The binder covers a mostly helical face of the regulatory protein RecX from Flavobacteriaceae, where aromatic side chains lie among lysines, arginines and a few acidic residues. The binder is a nanobody, numbered sequentially along its chain rather than by an antibody scheme.

Target sequence: MRMIPEARDQIVTHLIQENYLNEERFAKSFARGKFRIKKWGRNRIINELKFRAISKHNIKTALAEIKESDYLETLDRLAENRLDNIKEANVQKRKRKLADYLLYRGWESHLVYGKIKELIK

Starting nanobody: QVQLQESGGGLVQPGGSLRLSCAASGDVDSIEEMGWYRQSPGKQRELVATIIGGDITYHVYSVKGRFTISRENAKNAWYLQMNSLKPEDTGVYYCHALDSYDRDSWGQGTQVTVSS

Computed backbone of the complex, before any changes:
């Protein structure tokens, strides 16, 4: 079959662009949903998107949908609510349980330990 | 938690088609995302396609236009329609679910072999 090179190149370019737009849409929807509903931190969102073969570029784009102020406020509320439900009298064990919970959900360690120091004297 | 069972694998010639099915049982209302993954010999399990809710789909580039993930609501079943199959599509295909408790569930896998 004979096709002029410009037409073939434009078809290939369109297919590549369409794939990246579909990937971006999925990544944004995933990140927004997991942050807003499940209270996942960025580390877990990143790892789960990597597991789904999402490009580094689209992971960055998806994370940009999360405002830093909303992110930090969510951590504050999540940490306070979790601490209220920890049934542990020992101070160091309470700190460990809160840290394990927040780290498992993917919150960054510097934020987690900073919040624990603030909440558990 | 959900239980997943795949079916529909088999031997097919290059250019052929297969339709994989994933039947879900147990706490099916908790499912938030369903996906199909595949594992070729000597390689790690890799995503093929995934769907969030009823309509947000993603297909990896190597299968886009050839494979389609879909859901049949009435049967709690998910499908992977595979057209224009190539030898490089050979592998064990696994159904995956992520539920509202952040738990992963996997089926046992179904073999797809694309060979002359």
């Amino acid at each position: 079959m004979r096709m002029i090179p410009e037409a073939r190149d434009q078809i290939v370019t369109h297919l590549i662009q369409e794939n990246y737009l579909n990937e971006e849409r999925f990544a944004k929807s995933f990140a927004r949903g997991k942050f807003r509903i499940k209270k996942w931190g960025r580390n877990r969102i990143i790892n789960e998107l990597k597991f789904r073969a999402i490009s580094k570029h689209n992971i960055k784009t998806a994370l940009a949908e999360i405002k830093e102020s909303d992110y930090l406020e969510t951590l504050d509320r999540l940490a306070e609510n979790r601490l209220d439900n920890i049934k542990e009298a020992n101070v160091q064990k309470r700190k460990r349980k809160l840290a394990d919970y927040l780290l498992y959900r993917g919150w960054e360690s510097h934020l987690v330990y900073g919040k624990i120091k603030e909440l558990i004297k | 938690q959900v239980q997943l069972q795949e079916s529909g694998g088999g031997l097919v010639q290059p250019g052929g088609s297969l339709r994989l099915s994933c039947a879900a049982s147990g706490d099916v209302d908790s499912i938030e995302e369903m996906g199909w993954y595949r594992q070729s010999p000597g390689k790690q399990r890799e995503l093929v396609a995934t769907i969030i809710g009823g309509d947000i789909t993603y297909h990896v580039y190597s299968v886009k236009g050839r494979f389609t993930i879909s859901r049949e609501n009435a049967k709690n079943a998910w499908y992977l329609q595979m057209n224009s199959l190539k030898p490089e599509d050979t592998g064990v295909y696994y159904c995956h679910a992520l539920d509202s408790y952040d738990r992963d569930s996997w089926g046992q896998g179904t073999q797809v072999t694309v060979s002359s």

The structures and binding effects described here may be plausible, but all are computed rather than measured. Every mutation is on the nanobody, and each mutant is made from and compared with the working design, the best one so far.

## Mutant 1: E32D and I52V

When E32D and I52V are applied together, contact with the target should weaken sharply. Originally, E32 in CDR1 forms a salt bridge with target K34, and I52 in CDR2 rests on target F26 and F30. Both side chains get shorter, and no reliable pose emerges to show which matters.

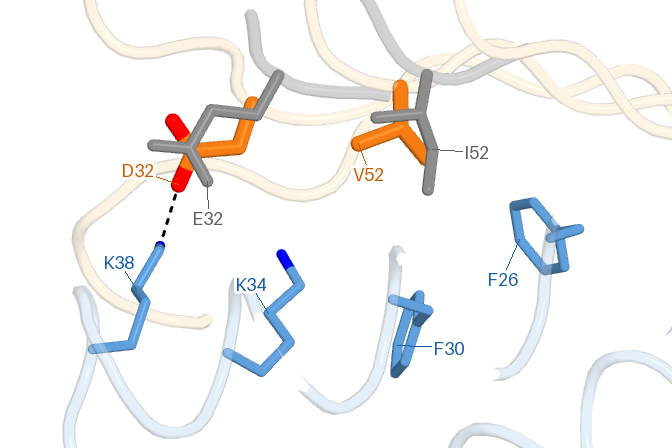
E32D and I52V near target F26, F30, K34 and K38, with old side chains gray, new ones orange and target residues blue. Dashes in these pictures mark polar contacts in a single prediction; the text goes by what most predictions agree on, which may be fewer bonds.

## Mutant 2: E32D

The predicted verdict on E32D alone is neutral. The shorter aspartate still reaches target K34, which suggests that the previous loss came from I52V or from the pairing. The starting nanobody remains the working design.

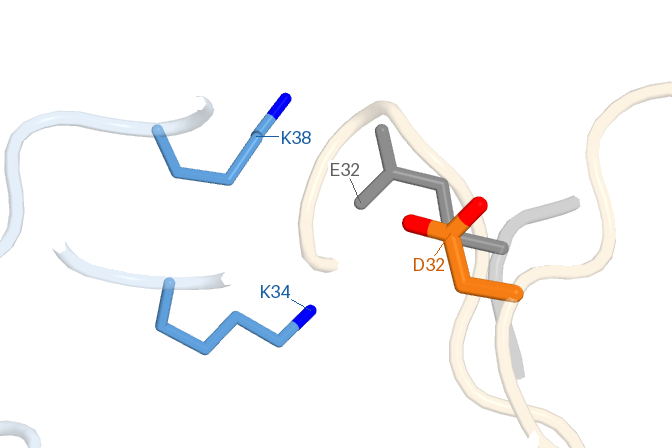
E32D with target K34 and K38.

## Mutant 3: E33D and I52V

Engagement of the target by the E33D and I52V mutant is predicted to intensify greatly. In CDR1, E33 lay against target R52 in a salt bridge; D33 pairs with target K34 instead, while V52 keeps both phenylalanine contacts.

The pose shifts. Binder E32 leaves K34 to rest on target K38, and binder I56 comes off F26. Binder Y58 loses its hydrogen bond to target E23 but gains packing on target N22, which also hydrogen-bonds to the backbone of binder H59. The new fit may explain the gain, though neither mutation can be credited alone. Both enter the working design.

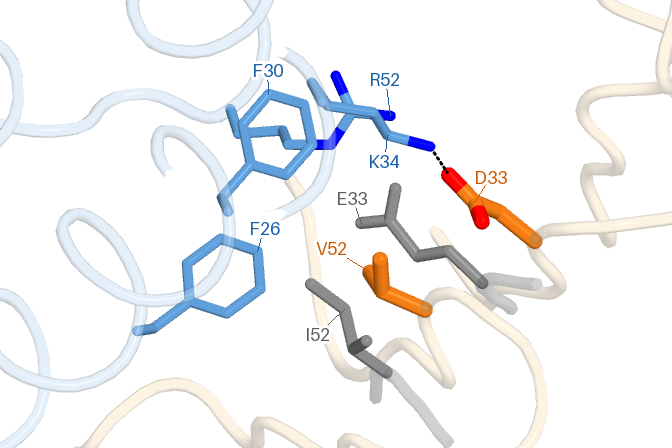
E33D and I52V with target F26, F30, K34 and R52.

## Mutant 4: V52T and Y58L

Once V52T and Y58L are introduced in CDR2, the nanobody is expected to bind more weakly. The more polar T52 keeps target F26 but loses F30. L58 touches only F26, whereas tyrosine also covered N22 and E23. Binder H59 and K64 lose their hydrogen bonds to N22, and K64 no longer sits by the like-charged target R25. Thinner packing is a likely cause, but either mutation could be responsible.

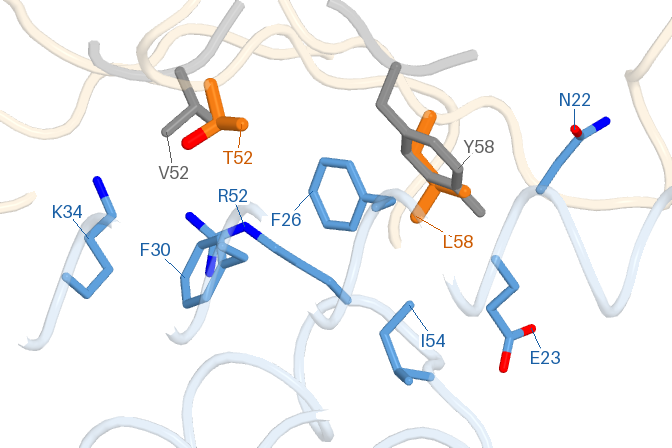
V52T and Y58L with target N22, E23, F26, F30, K34, R52 and I54.

## Mutant 5: D102I

With D102I applied in CDR3, binding should strengthen. The aspartate made a salt bridge with target K38, touched and hydrogen-bonded to W40, and made backbone hydrogen bonds with R44 and Y104. Isoleucine keeps only the Y104 bond among these polar links, and binder S100 loses its backbone bond to K38. In exchange, I102 packs against W40, R44, Y104 and R105. The rings and the arginines' carbon chains probably offer a good nonpolar seat. D102I joins the working design.

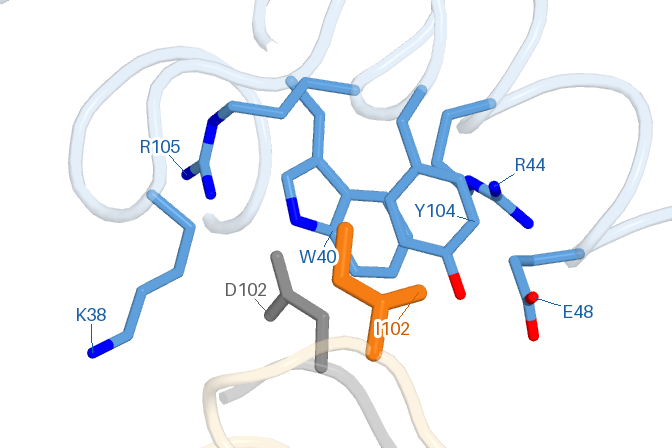
D102I with target K38, W40, R44, E48, Y104 and R105.

## Mutant 6: L98W

The computed verdict on L98W is strongly detrimental. L98 in CDR3 leans on target W40, and the mutant yields no dependable pose. The much larger tryptophan may not fit there.

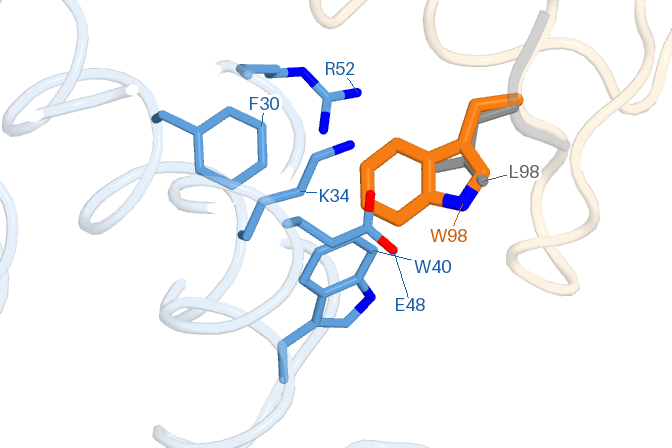
L98W laid onto the earlier pose, with target F30, K34, W40, E48 and R52.

## Mutant 7: I56L

Predicted engagement by the I56L mutant is essentially unchanged. In CDR2, leucine keeps the contact with target S29 and adds F26, to no evident benefit. The working design retains I56.

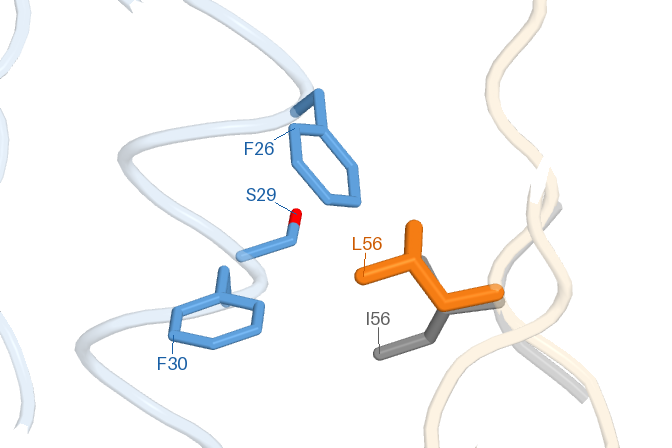
I56L with target F26, S29 and F30.

## Mutant 8: D33N

Once D33N is introduced, the nanobody is expected to become a far weaker binder. Asparagine has about the size of aspartate but lacks the charge for the salt bridge with target K34. The pose becomes uncertain, suggesting that this charge helps anchor it.

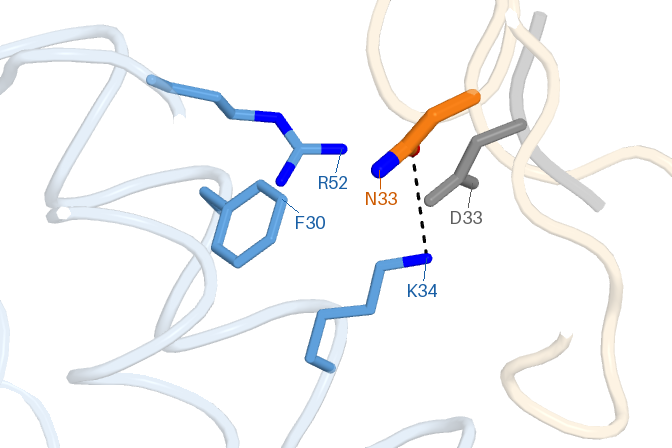
D33N with target F30, K34 and R52.

## Mutant 9: Y58N

When Y58N is applied, contact with the target should weaken greatly. The tyrosine spans target N22, E23 and F26, a surface that a small amide probably cannot cover. No trustworthy pose results.

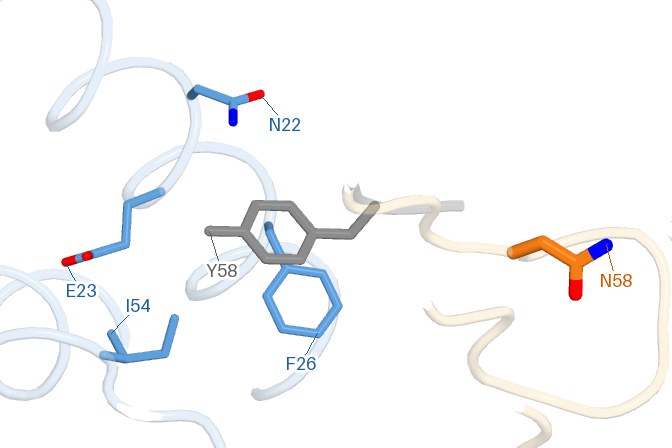
Y58N laid onto the earlier pose, with target N22, E23, F26 and I54.

## Mutant 10: I102E

The I102E mutant is predicted to be strongly detrimental. Glutamate swaps packing on target R44 and R105 for salt bridges, stays against W40 and Y104, and hydrogen-bonds to W40. Binder S100 also regains its bond to K38. These contacts look favorable and do not explain the loss. Since isoleucine outperforms both acids here, stripping water from a carboxylate may cost more than the new bonds repay.

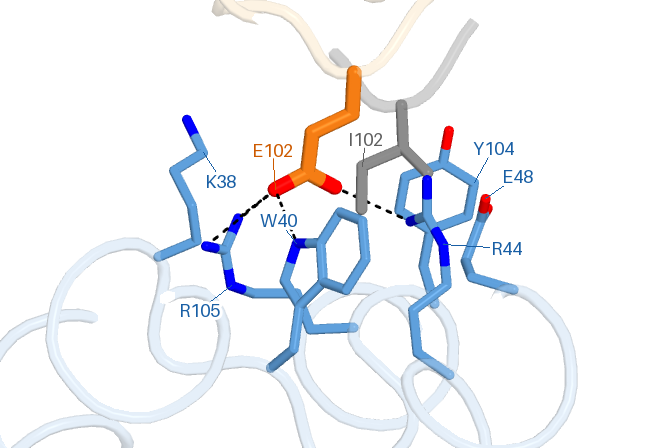
I102E with target K38, W40, R44, E48, Y104 and R105.

## Mutant 11: D33L

Engagement by the D33L mutant is expected to fall steeply. Leucine branches like aspartate but cannot form the salt bridge with target K34, and the model settles on no clear pose.

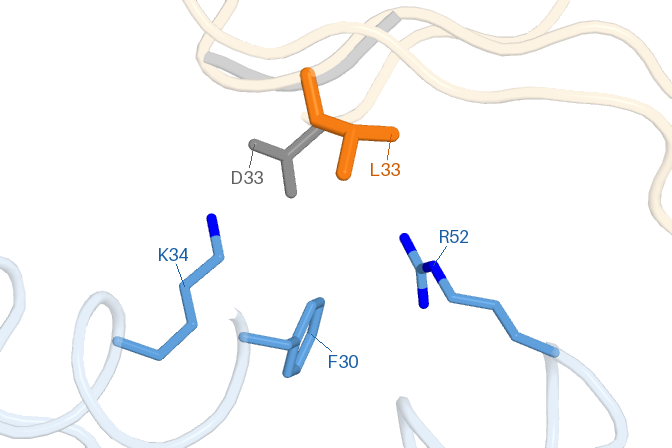
D33L laid onto the earlier pose, with target F30, K34 and R52.

## Mutant 12: Y58F

With Y58F introduced, the nanobody is predicted to bind less tightly. Phenylalanine still covers target N22, E23 and F26, and adds I54. The ring seems to do much of the work, as this loss is milder than with asparagine, but the contacts do not show why the hydroxyl helps.

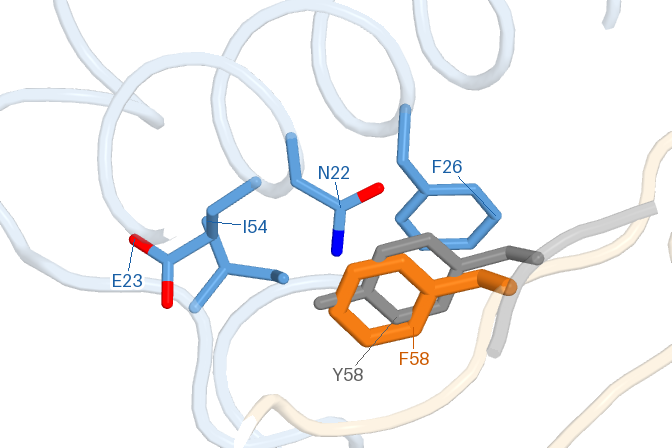
Y58F with target N22, E23, F26 and I54.

## Mutant 13: L98I

When L98I is applied, binding should weaken considerably. Isoleucine loses leucine's contact with target W40 and only grazes E48, while binder D33 gains a salt bridge with target R52. Taken with L98W, this suggests that the site needs leucine's shape as well as its nonpolar character.

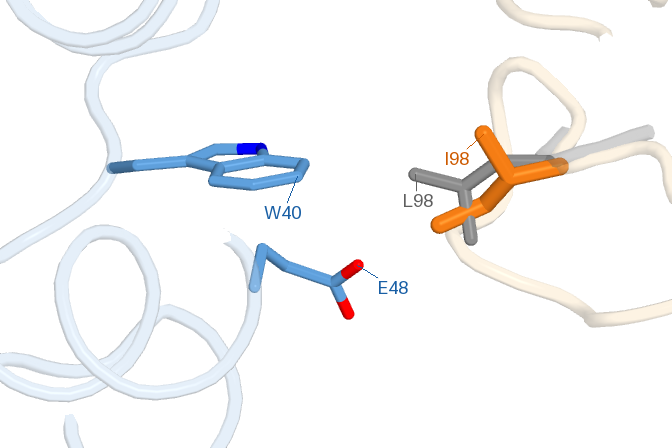
L98I with target W40 and E48.

## Mutant 14: D33E

The predicted verdict on D33E, which restores the original residue, is a large loss. Glutamate keeps the charge that paired with target K34, yet no convincing pose is found. In this design, the position apparently needs aspartate's short reach too.

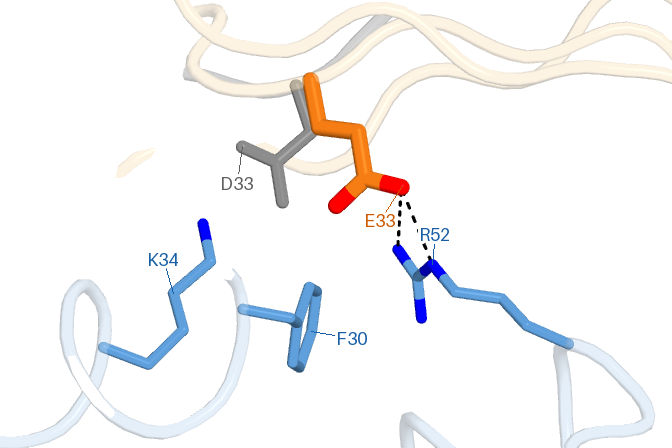
D33E with target F30, K34 and R52.

## Mutant 15: Y58G

Modelled engagement by the Y58G mutant wanes sharply. Glycine leaves no side chain to cover target N22, E23 and F26, and may also loosen CDR2. The pose cannot be placed reliably.

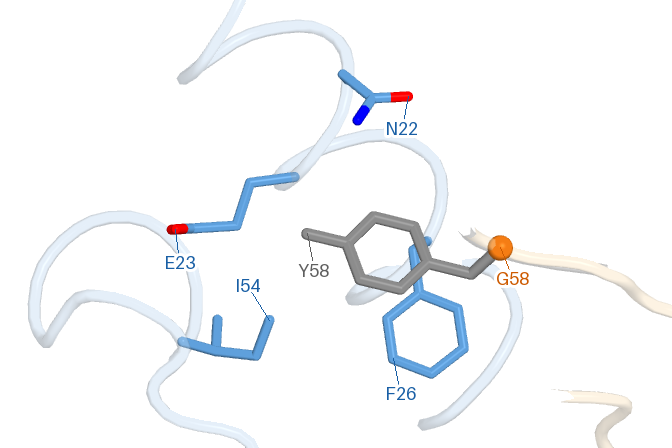
Y58G laid onto the earlier pose, with target N22, E23, F26 and I54.

## Mutant 16: D33M

Once D33M is introduced, the nanobody is expected to bind far more weakly. Methionine is long and uncharged, so it offers neither feature that seems to suit target K34. Again there is no dependable pose.

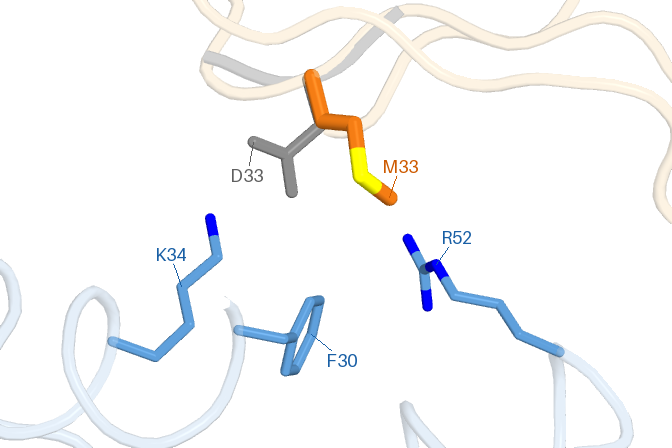
D33M laid onto the earlier pose, with target F30, K34 and R52.

## Mutant 17: I56F and H59R

When I56F and H59R are applied in CDR2, contact with the target should weaken greatly. F56 keeps target S29 and adds F26, R59 preserves the backbone bond to N22, and binder Y61 gains packing on N22. These contacts leave the loss unexplained. Extra bulk or added positive charge near target R25 could be responsible, but neither mutation is tested alone.

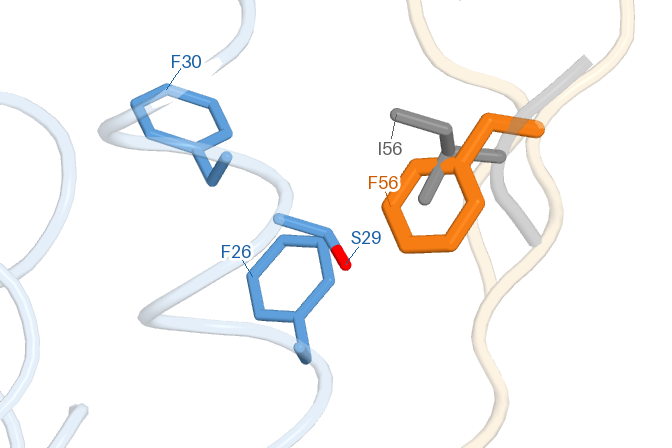
I56F with target F26, S29 and F30.

## Mutant 18: E32D

The computed verdict on E32D in the current working design is beneficial. E32 now lies against target K38 in a salt bridge; aspartate keeps the bridge without the packing. A shorter side chain may lose less freedom on binding, though the contacts do not establish this. The mutation was neutral when its partner was K34, so its value appears to depend on context. It is carried forward.

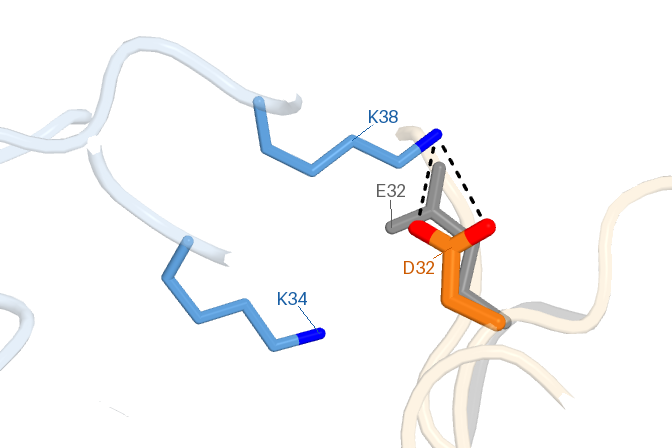
E32D with target K34 and K38.

## What the target wants

The best design carries E32D, E33D, I52V and D102I. It is predicted to bind far better than the start, with a confidently modelled interface.

Final nanobody: QVQLQESGGGLVQPGGSLRLSCAASGDVDSIDDMGWYRQSPGKQRELVATIVGGDITYHVYSVKGRFTISRENAKNAWYLQMNSLKPEDTGVYYCHALDSYIRDSWGQGTQVTVSS

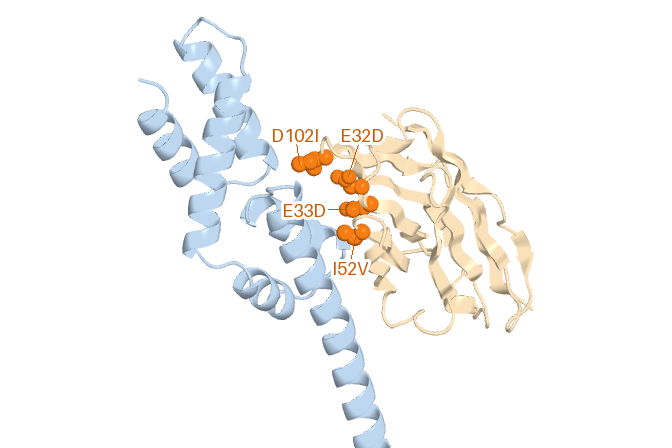
The final complex, with the target pale blue, the binder pale orange and side chains that differ from the start as orange spheres.

The predictions favor short acids in CDR1, with binder D32 facing target K38 and D33 facing K34. In CDR2 they favor tyrosine at 58, over target N22, F26 and I54, and valine at 52, on F26 and F30, although valine helps only in a mutant that also carries D33. Position 56 accepts isoleucine or leucine. In CDR3 they favor leucine at 98, against target W40, and isoleucine at 102, among W40, R44, Y104 and R105.

The framework contributes contacts that remain untested: binder Y37 and W106 on target F51, L47 on R52, Y61 on L15, E18 and N19, and K64 with N22.

The predictions argue against neutral or longer side chains at 33, losing the ring or hydroxyl at 58, bulkier or differently branched residues at 98, and combining F56 with R59. They also disfavor an acid at 102, even with target arginines close enough for salt bridges.